# Recognition of a FabA/FabZ dehydratase by a minibinder

The target was the beta-hydroxyacyl-(acyl-carrier-protein) dehydratase, FabA/FabZ, from Pseudomonadota.

Target sequence: MADFHWIVPNDHPAFAGHFPGKPIVPGVVLLDRAILFAEQLLGQPNLAWQVGNAKFFSPVGPAENLIFALEAKASGSIAFTVRTADRDVASGSLKPPTP

Starting binder sequence: MREYTLEQLFSIFPPKDLVEGVFRAVAKNKEIGYRILRTTVNYYKDAKEEGLPLGMSKEDYIKALEILLEAFKDYDSETVKEGRRVLAELNQ

Computed backbone of the complex, before any changes:
């Protein structure tokens, strides 16, 4: 299990119009960060990951400190959860390519 | 002004009326945009096979993929090739 921290940039391009007056990080952006941290965990960039069972529990916005907890499983999958200091944000699994 | 359901707020993609604007803005940043293209392509395989996430429409996915693929059309990468194959499959 490894924890990775990401402070949501105030000027992330995905905030354009999403939503006026209440910027919210789209789920695909959170998945992208999870994949980036999975590649750091394995030391292997540019893998063709499969995303499994992704669920989103809470919106997050600019300047929030997100904690991505990644756990490599014996199956070769990586389970991830995303949280702030006091609430769950998302969870899912990542599978590296296998035959 | 606009009210959105919880599913729209938490969806993988922005609500339909915002999809084009958000993905065009994301695609202008080459590093972020390319990673989002990769995630979008990888998500299709999972969604097609397992029927996962709430709120994703075929039309919204196609719009996002078209925008991202156009922005990175000159990249010679497996991600772009797979993205084109996915788009062709969805348009059958």

All structures and binding outcomes described here were computed, and none was measured.

## The first helix and the loop after it

The first candidate carried I12Y. In the starting design, which served as the initial reference, binder Ile12 lay in a loop against target Gly27, Val28 and Phe56, sharing a backbone hydrogen bond with Val28. The change was expected to hurt binding and was dropped. No reliable bound structure emerged, but the long, rigid tyrosine may have fitted poorly where the two backbones met.

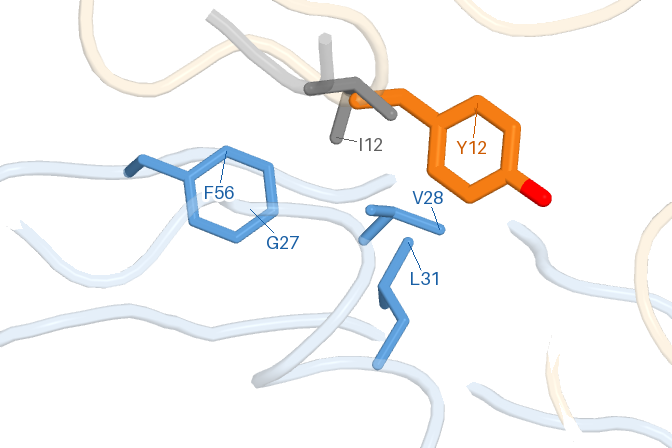
I12Y, with the old side chain in gray, the new one in orange, and target Gly27, Val28, Leu31 and Phe56 in blue. The close-ups each come from a single predicted structure, whose polar contacts are dashed; some don't hold up in repeat predictions, and the text doesn't count them.

F10T altered the binder's first helix, where Phe10 rested on target Phe57, Ser58 and Pro59. This change was expected to help greatly, and the candidate became the reference. Thr10 still met Ser58 and Pro59 and now touched target Phe56 in place of Phe57. A small side chain probably settled against this stretch more easily than a phenyl ring.

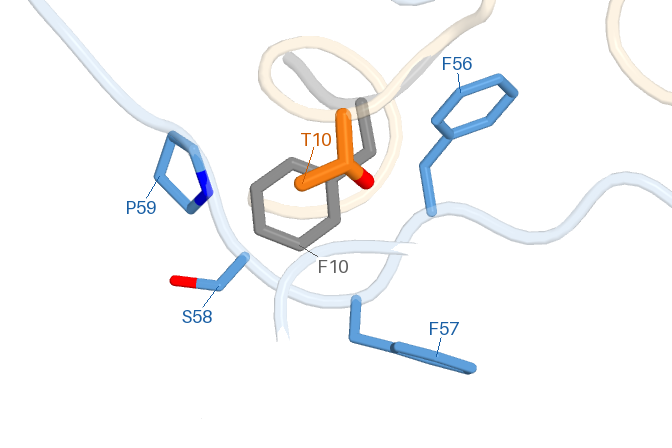
F10T beside target Phe56, Phe57, Ser58 and Pro59.

In the same helix, Q8V replaced a glutamine that only grazed target Phe19. Valine was expected to help, and it joined Thr10 in the reference. Val8 packed against Phe19, while binder Leu18 gained contact with target Gly17 and binder Leu9 lost target Ile24. A compact nonpolar group may have suited the aromatic ring, although the shifts elsewhere could also have contributed.

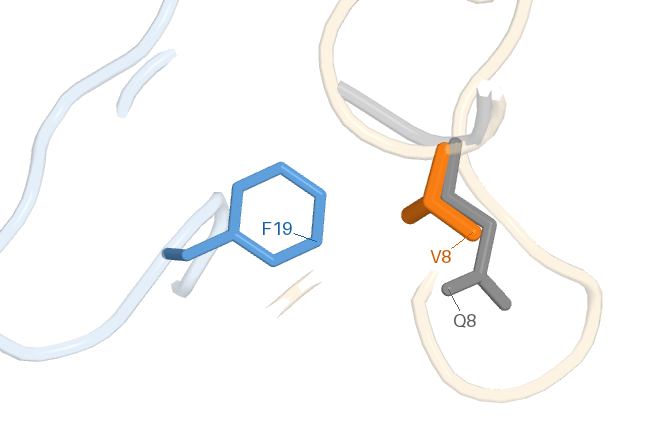
Q8V beside target Phe19.

## The binder's loops

N29D placed a negative charge between the second and third helices, where binder Asn29 brushed target Pro13. It was expected to hurt severely, so asparagine stayed. The complex could not be modelled with confidence, and the faint original contact did not explain so large an effect.

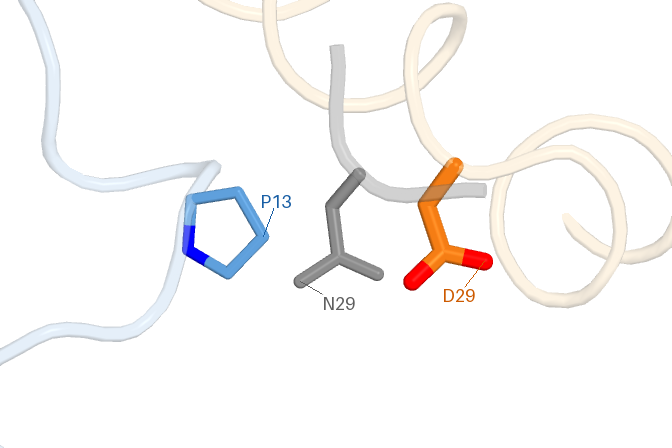
N29D beside target Pro13.

The next candidate carried I12T. In the reference, binder Ile12 touched target Gly27, Val28 and Phe56 and made backbone hydrogen bonds to the first two. Threonine was expected to hurt greatly and was discarded. No dependable pose was obtained. Threonine keeps the branching of isoleucine but is smaller and more polar, so this result and that of tyrosine together suggested a need for a medium-sized hydrocarbon side chain.

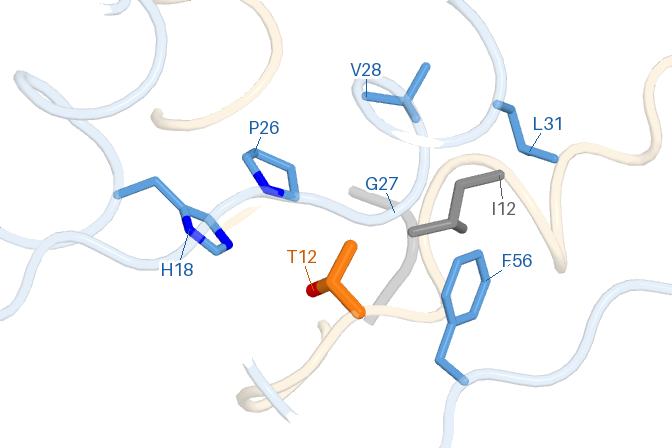
I12T among target His18, Pro26, Gly27, Val28, Leu31 and Phe56.

S11Q lengthened the neighboring binder residue, whose backbone was hydrogen-bonded to that of target Gly27. The reference was retained, as the change was expected to hurt badly. The binder's placement became uncertain. Glutamine has the same backbone groups as serine, so a plausible cause was that its longer side chain obstructed the close approach of the two chains.

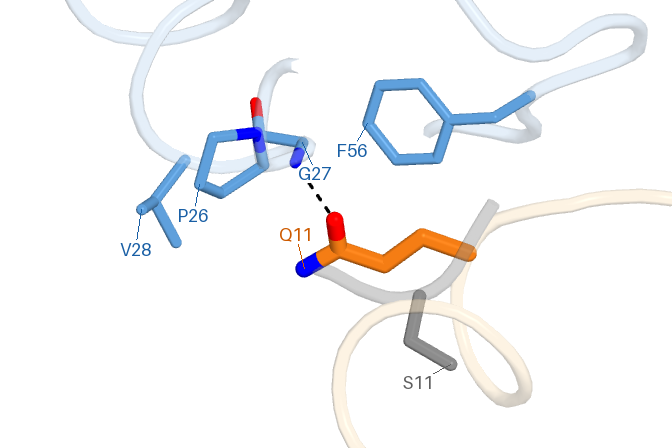
S11Q near target Pro26, Gly27, Val28 and Phe56.

In the binder's N-terminal loop, Y4K replaced a tyrosine that leaned on target Phe19. Lysine was expected to hurt by a wide margin and was not kept. Lys4 found no lasting partner, and binder Thr10, Ile12 and Val26 lost their packing against target Pro59, Gly27 and Pro13, respectively. Such scattered losses suggested that exchanging the ring for a flexible, charged chain had disturbed the seating of the binder as a whole.

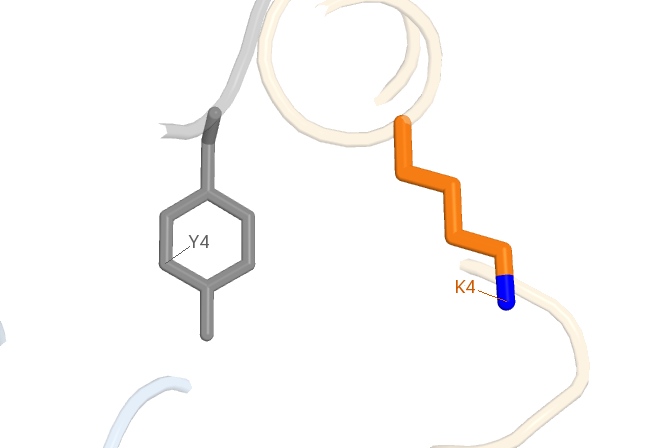
Y4K, with the old binder laid onto the new pose and no target residue near enough to draw.

## The second and third helices and the N terminus

I36F lay in the binder's third helix, where Ile36 contacted target Val29 and Asp32. The change was expected to hurt greatly, and isoleucine remained. Phe36 touched target Val28 and Val29 but not Asp32, and binder Ile12 no longer packed against target Gly27. Both side chains are hydrophobic, so shape was the likelier problem, with the ring perhaps crowding the Val28 region that Ile12 also used.

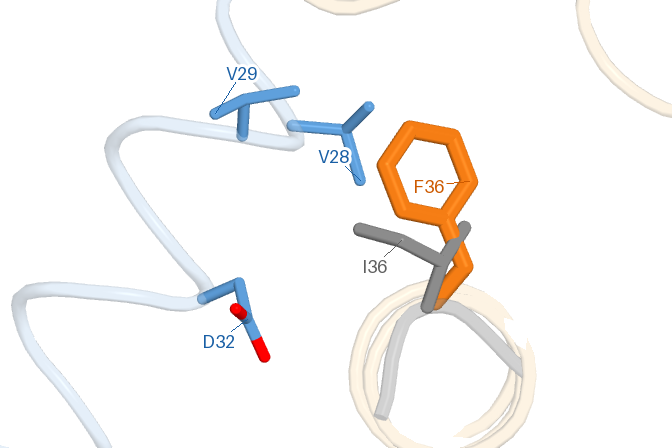
I36F against target Val28, Val29 and Asp32.

In the second helix, V22L added one carbon to a binder residue that sat against target Ala14 and His18. Leucine was expected to hurt severely and was set aside. With no trustworthy pose, its contacts were unknown. Valine may already have filled the available space, leaving a longer side chain to push the helix away.

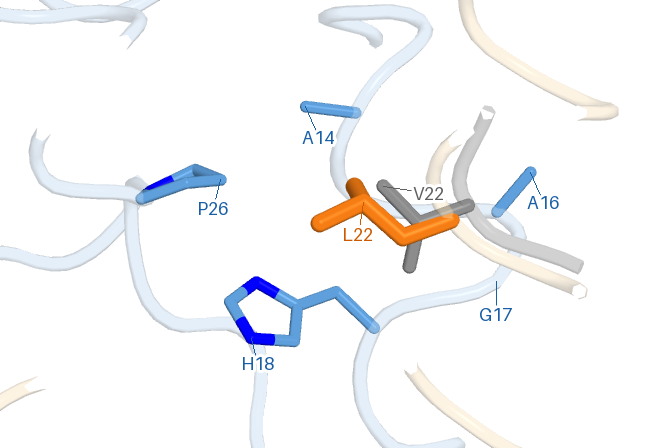
V22L near target Ala14, Ala16, Gly17, His18 and Pro26.

M1F changed the binder's first residue, which had no stable contact with the target. It was expected neither to help nor to hurt, and the reference stood. Phe1 was also unengaged, which probably accounted for the result. A salt bridge appeared between binder Arg38 and target Asp32 without evident benefit.

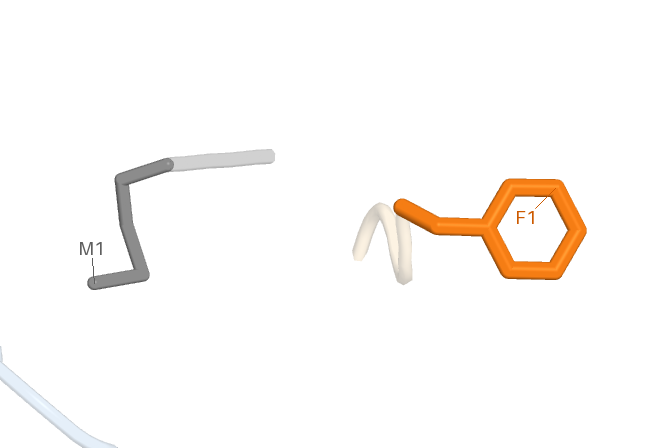
M1F, with the old binder superimposed on the new pose and no target residue close enough to show.

I32L exchanged isomers in the third helix, where binder Ile32 touched target His12 and Pro13. The exchange was expected to hurt and was not adopted. Leu32 kept both partners, while binder Ile12 gained packing against target Leu31 and lost it against Gly27. Moving the side-chain branch may have nudged the binder, but the contacts gave no clear explanation.

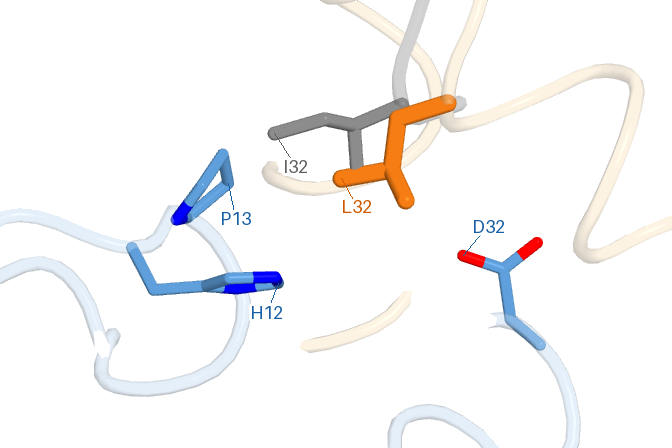
I32L near target His12, Pro13 and Asp32.

## The third helix and the loop before it

Farther along the third helix, D46S replaced an aspartate that touched target Gln50 and formed a hydrogen bond to the backbone of target Val51. Serine was expected to help, and this candidate became the reference. Ser46 preserved both interactions and added packing against Val51. Binder Glu50 gained a hydrogen bond to target Gln50, and binder Asn42 reached target Ala48. In exchange, packing was lost between binder Ile12 and target Gly27, and between binder Leu18 and target Gly17 and His18. A neutral hydroxyl is easier to strip of water than a carboxylate, so serine probably bonded to the target strand at a lower cost.

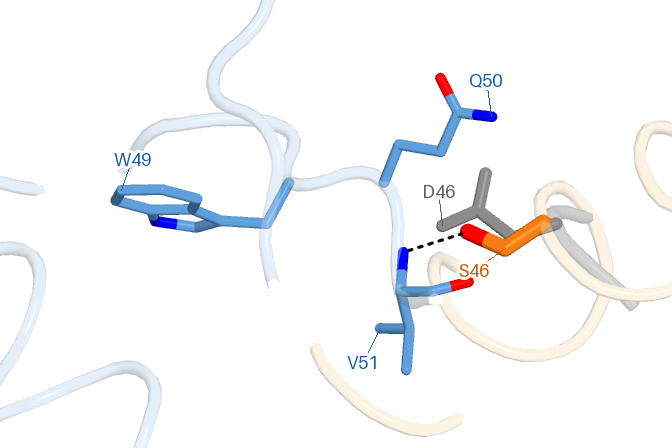
D46S beside target Trp49, Gln50 and Val51.

N29D was then made in the reference containing Ser46, where binder Asn29 again only skimmed target Pro13. This time it was expected to make little difference, and it was not carried forward. Asp29 packed against Pro13, while binder Val22 lost target Ala14. These contacts did not account for the contrast with the earlier attempt, which may have reflected the altered background or uncertainty in the predictions.

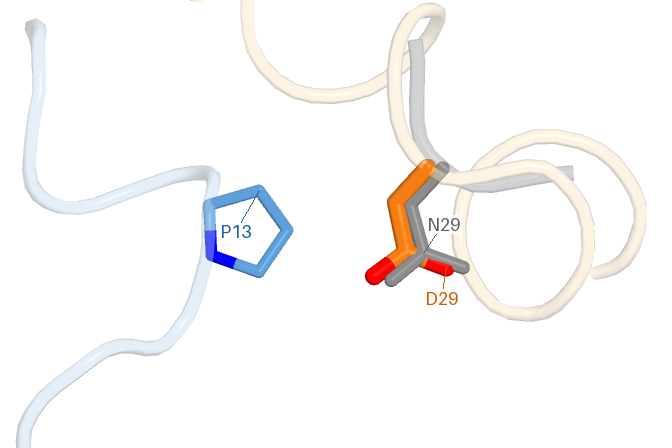
N29D shown with target Pro13.

N42T altered a third-helix residue of the binder that rested on target Ala48. The change was expected to help and entered the reference. Thr42 packed against target Trp49 instead, and further packing appeared between binder Ile12 and target Gly27, binder Tyr43 and target Leu31, and binder Glu50 and target Gln50. Threonine's methyl group plausibly offered a better surface to the tryptophan than an amide did, letting the helix settle more closely.

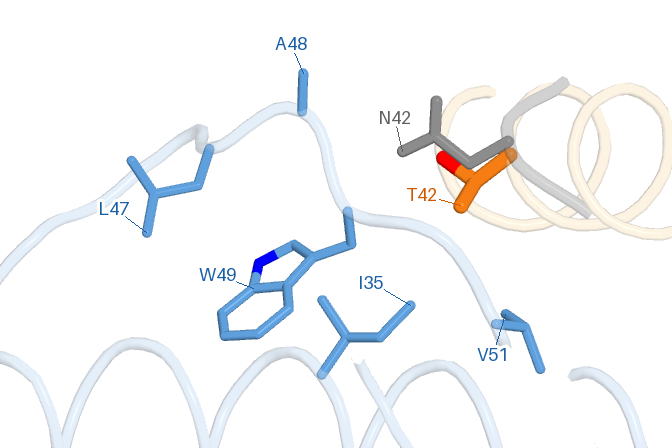
N42T among target Ile35, Leu47, Ala48, Trp49 and Val51.

## The N terminus and the first helix

M1S put a small polar residue in place of binder Met1, which still had no regular partner on the target. Binding was expected to stay about the same, and methionine was kept. Ser1 made no persistent contact either. Like the phenylalanine result, this suggested that the position lay outside the interface.

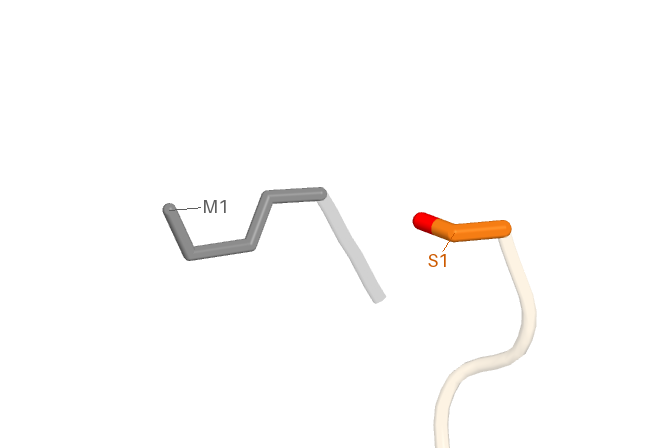
M1S, with the old binder overlaid on the new pose and no target residue within drawing range.

V8E introduced a charge where binder Val8 lay against target Phe19. No appreciable effect was expected, and the reference kept valine. Glu8 had no stable target contact. Packing was also lost between binder Tyr4, Pro14 and Glu50 and target Phe19, His18 and Gln50, respectively, while binder Ile12 gained target Leu31 and Pro14 gained target Pro26. The gains may have offset the losses, and contact from position 8 appeared dispensable in this background.

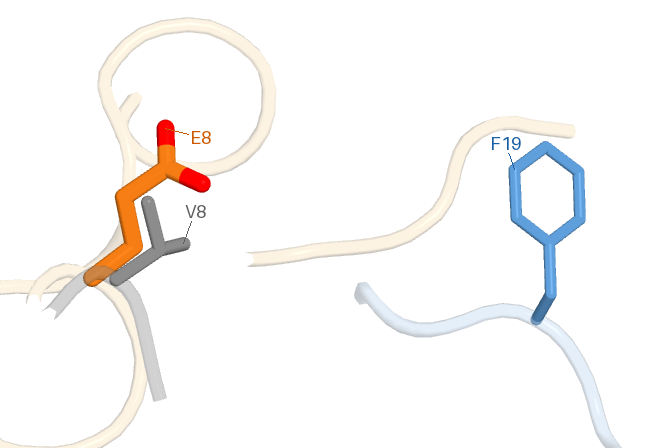
V8E shown with target Phe19.

V8Y placed an aromatic ring at the same binder position, again replacing the valine that touched target Phe19. Tyrosine was expected to hurt and was dropped. Tyr8 still packed against Phe19, so contact alone did not explain the result. Since glutamate had been tolerated without touching the target, a bulky ring in the interface may have cost more than a missing contact.

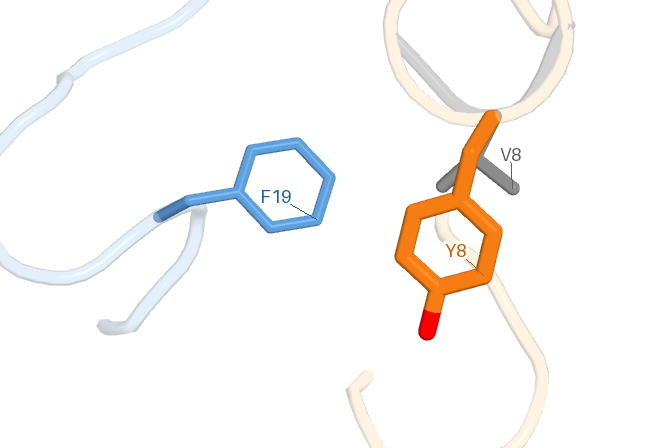
V8Y next to target Phe19.

## The interface as a whole

The best design combined F10T, Q8V, D46S and N42T. It was predicted to be a far better binder than the starting design, and its interface was modelled with confidence.

Final binder sequence: MREYTLEVLTSIFPPKDLVEGVFRAVAKNKEIGYRILRTTVTYYKSAKEEGLPLGMSKEDYIKALEILLEAFKDYDSETVKEGRRVLAELNQ

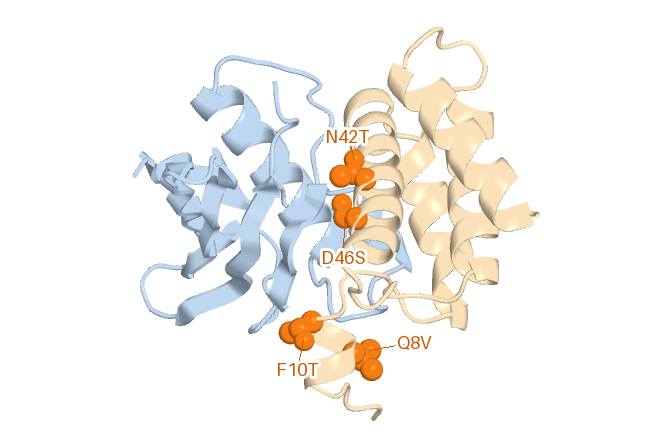
The final complex, with the target in pale blue, the binder in pale orange and the side chains that differ from the start as orange spheres.

The predictions favored a binder loop that paired its backbone with target Gly27 and Val28, with a small serine at position 11 and an aliphatic isoleucine at 12. Around it, they preferred closely fitted nonpolar residues: binder Val22 on target Ala14 and His18, Ile32 on target His12 and Pro13, and Ile36 on target Val29 and Asp32. Beside target Phe19, they favored keeping the aromatic binder Tyr4, while position 8 accepted either valine or glutamate. Binder Arg35, Arg38 and Glu50 formed modelled salt bridges with target Asp32, Glu39 and Lys95, respectively, though no candidate tested their value.

The predicted gains all came from compact side chains: binder Thr10 against target Phe56 to Pro59 above all, then Val8 against target Phe19, Thr42 against target Trp49 and Ser46 at the backbone of target Val51. Binder position 1 appeared indifferent, and aspartate at 29 was neutral at best. The predictions argued against aromatic rings at binder positions 8, 10, 12 and 36, longer side chains at 11 and 22, leucine at 32, threonine at 12 and lysine at 4.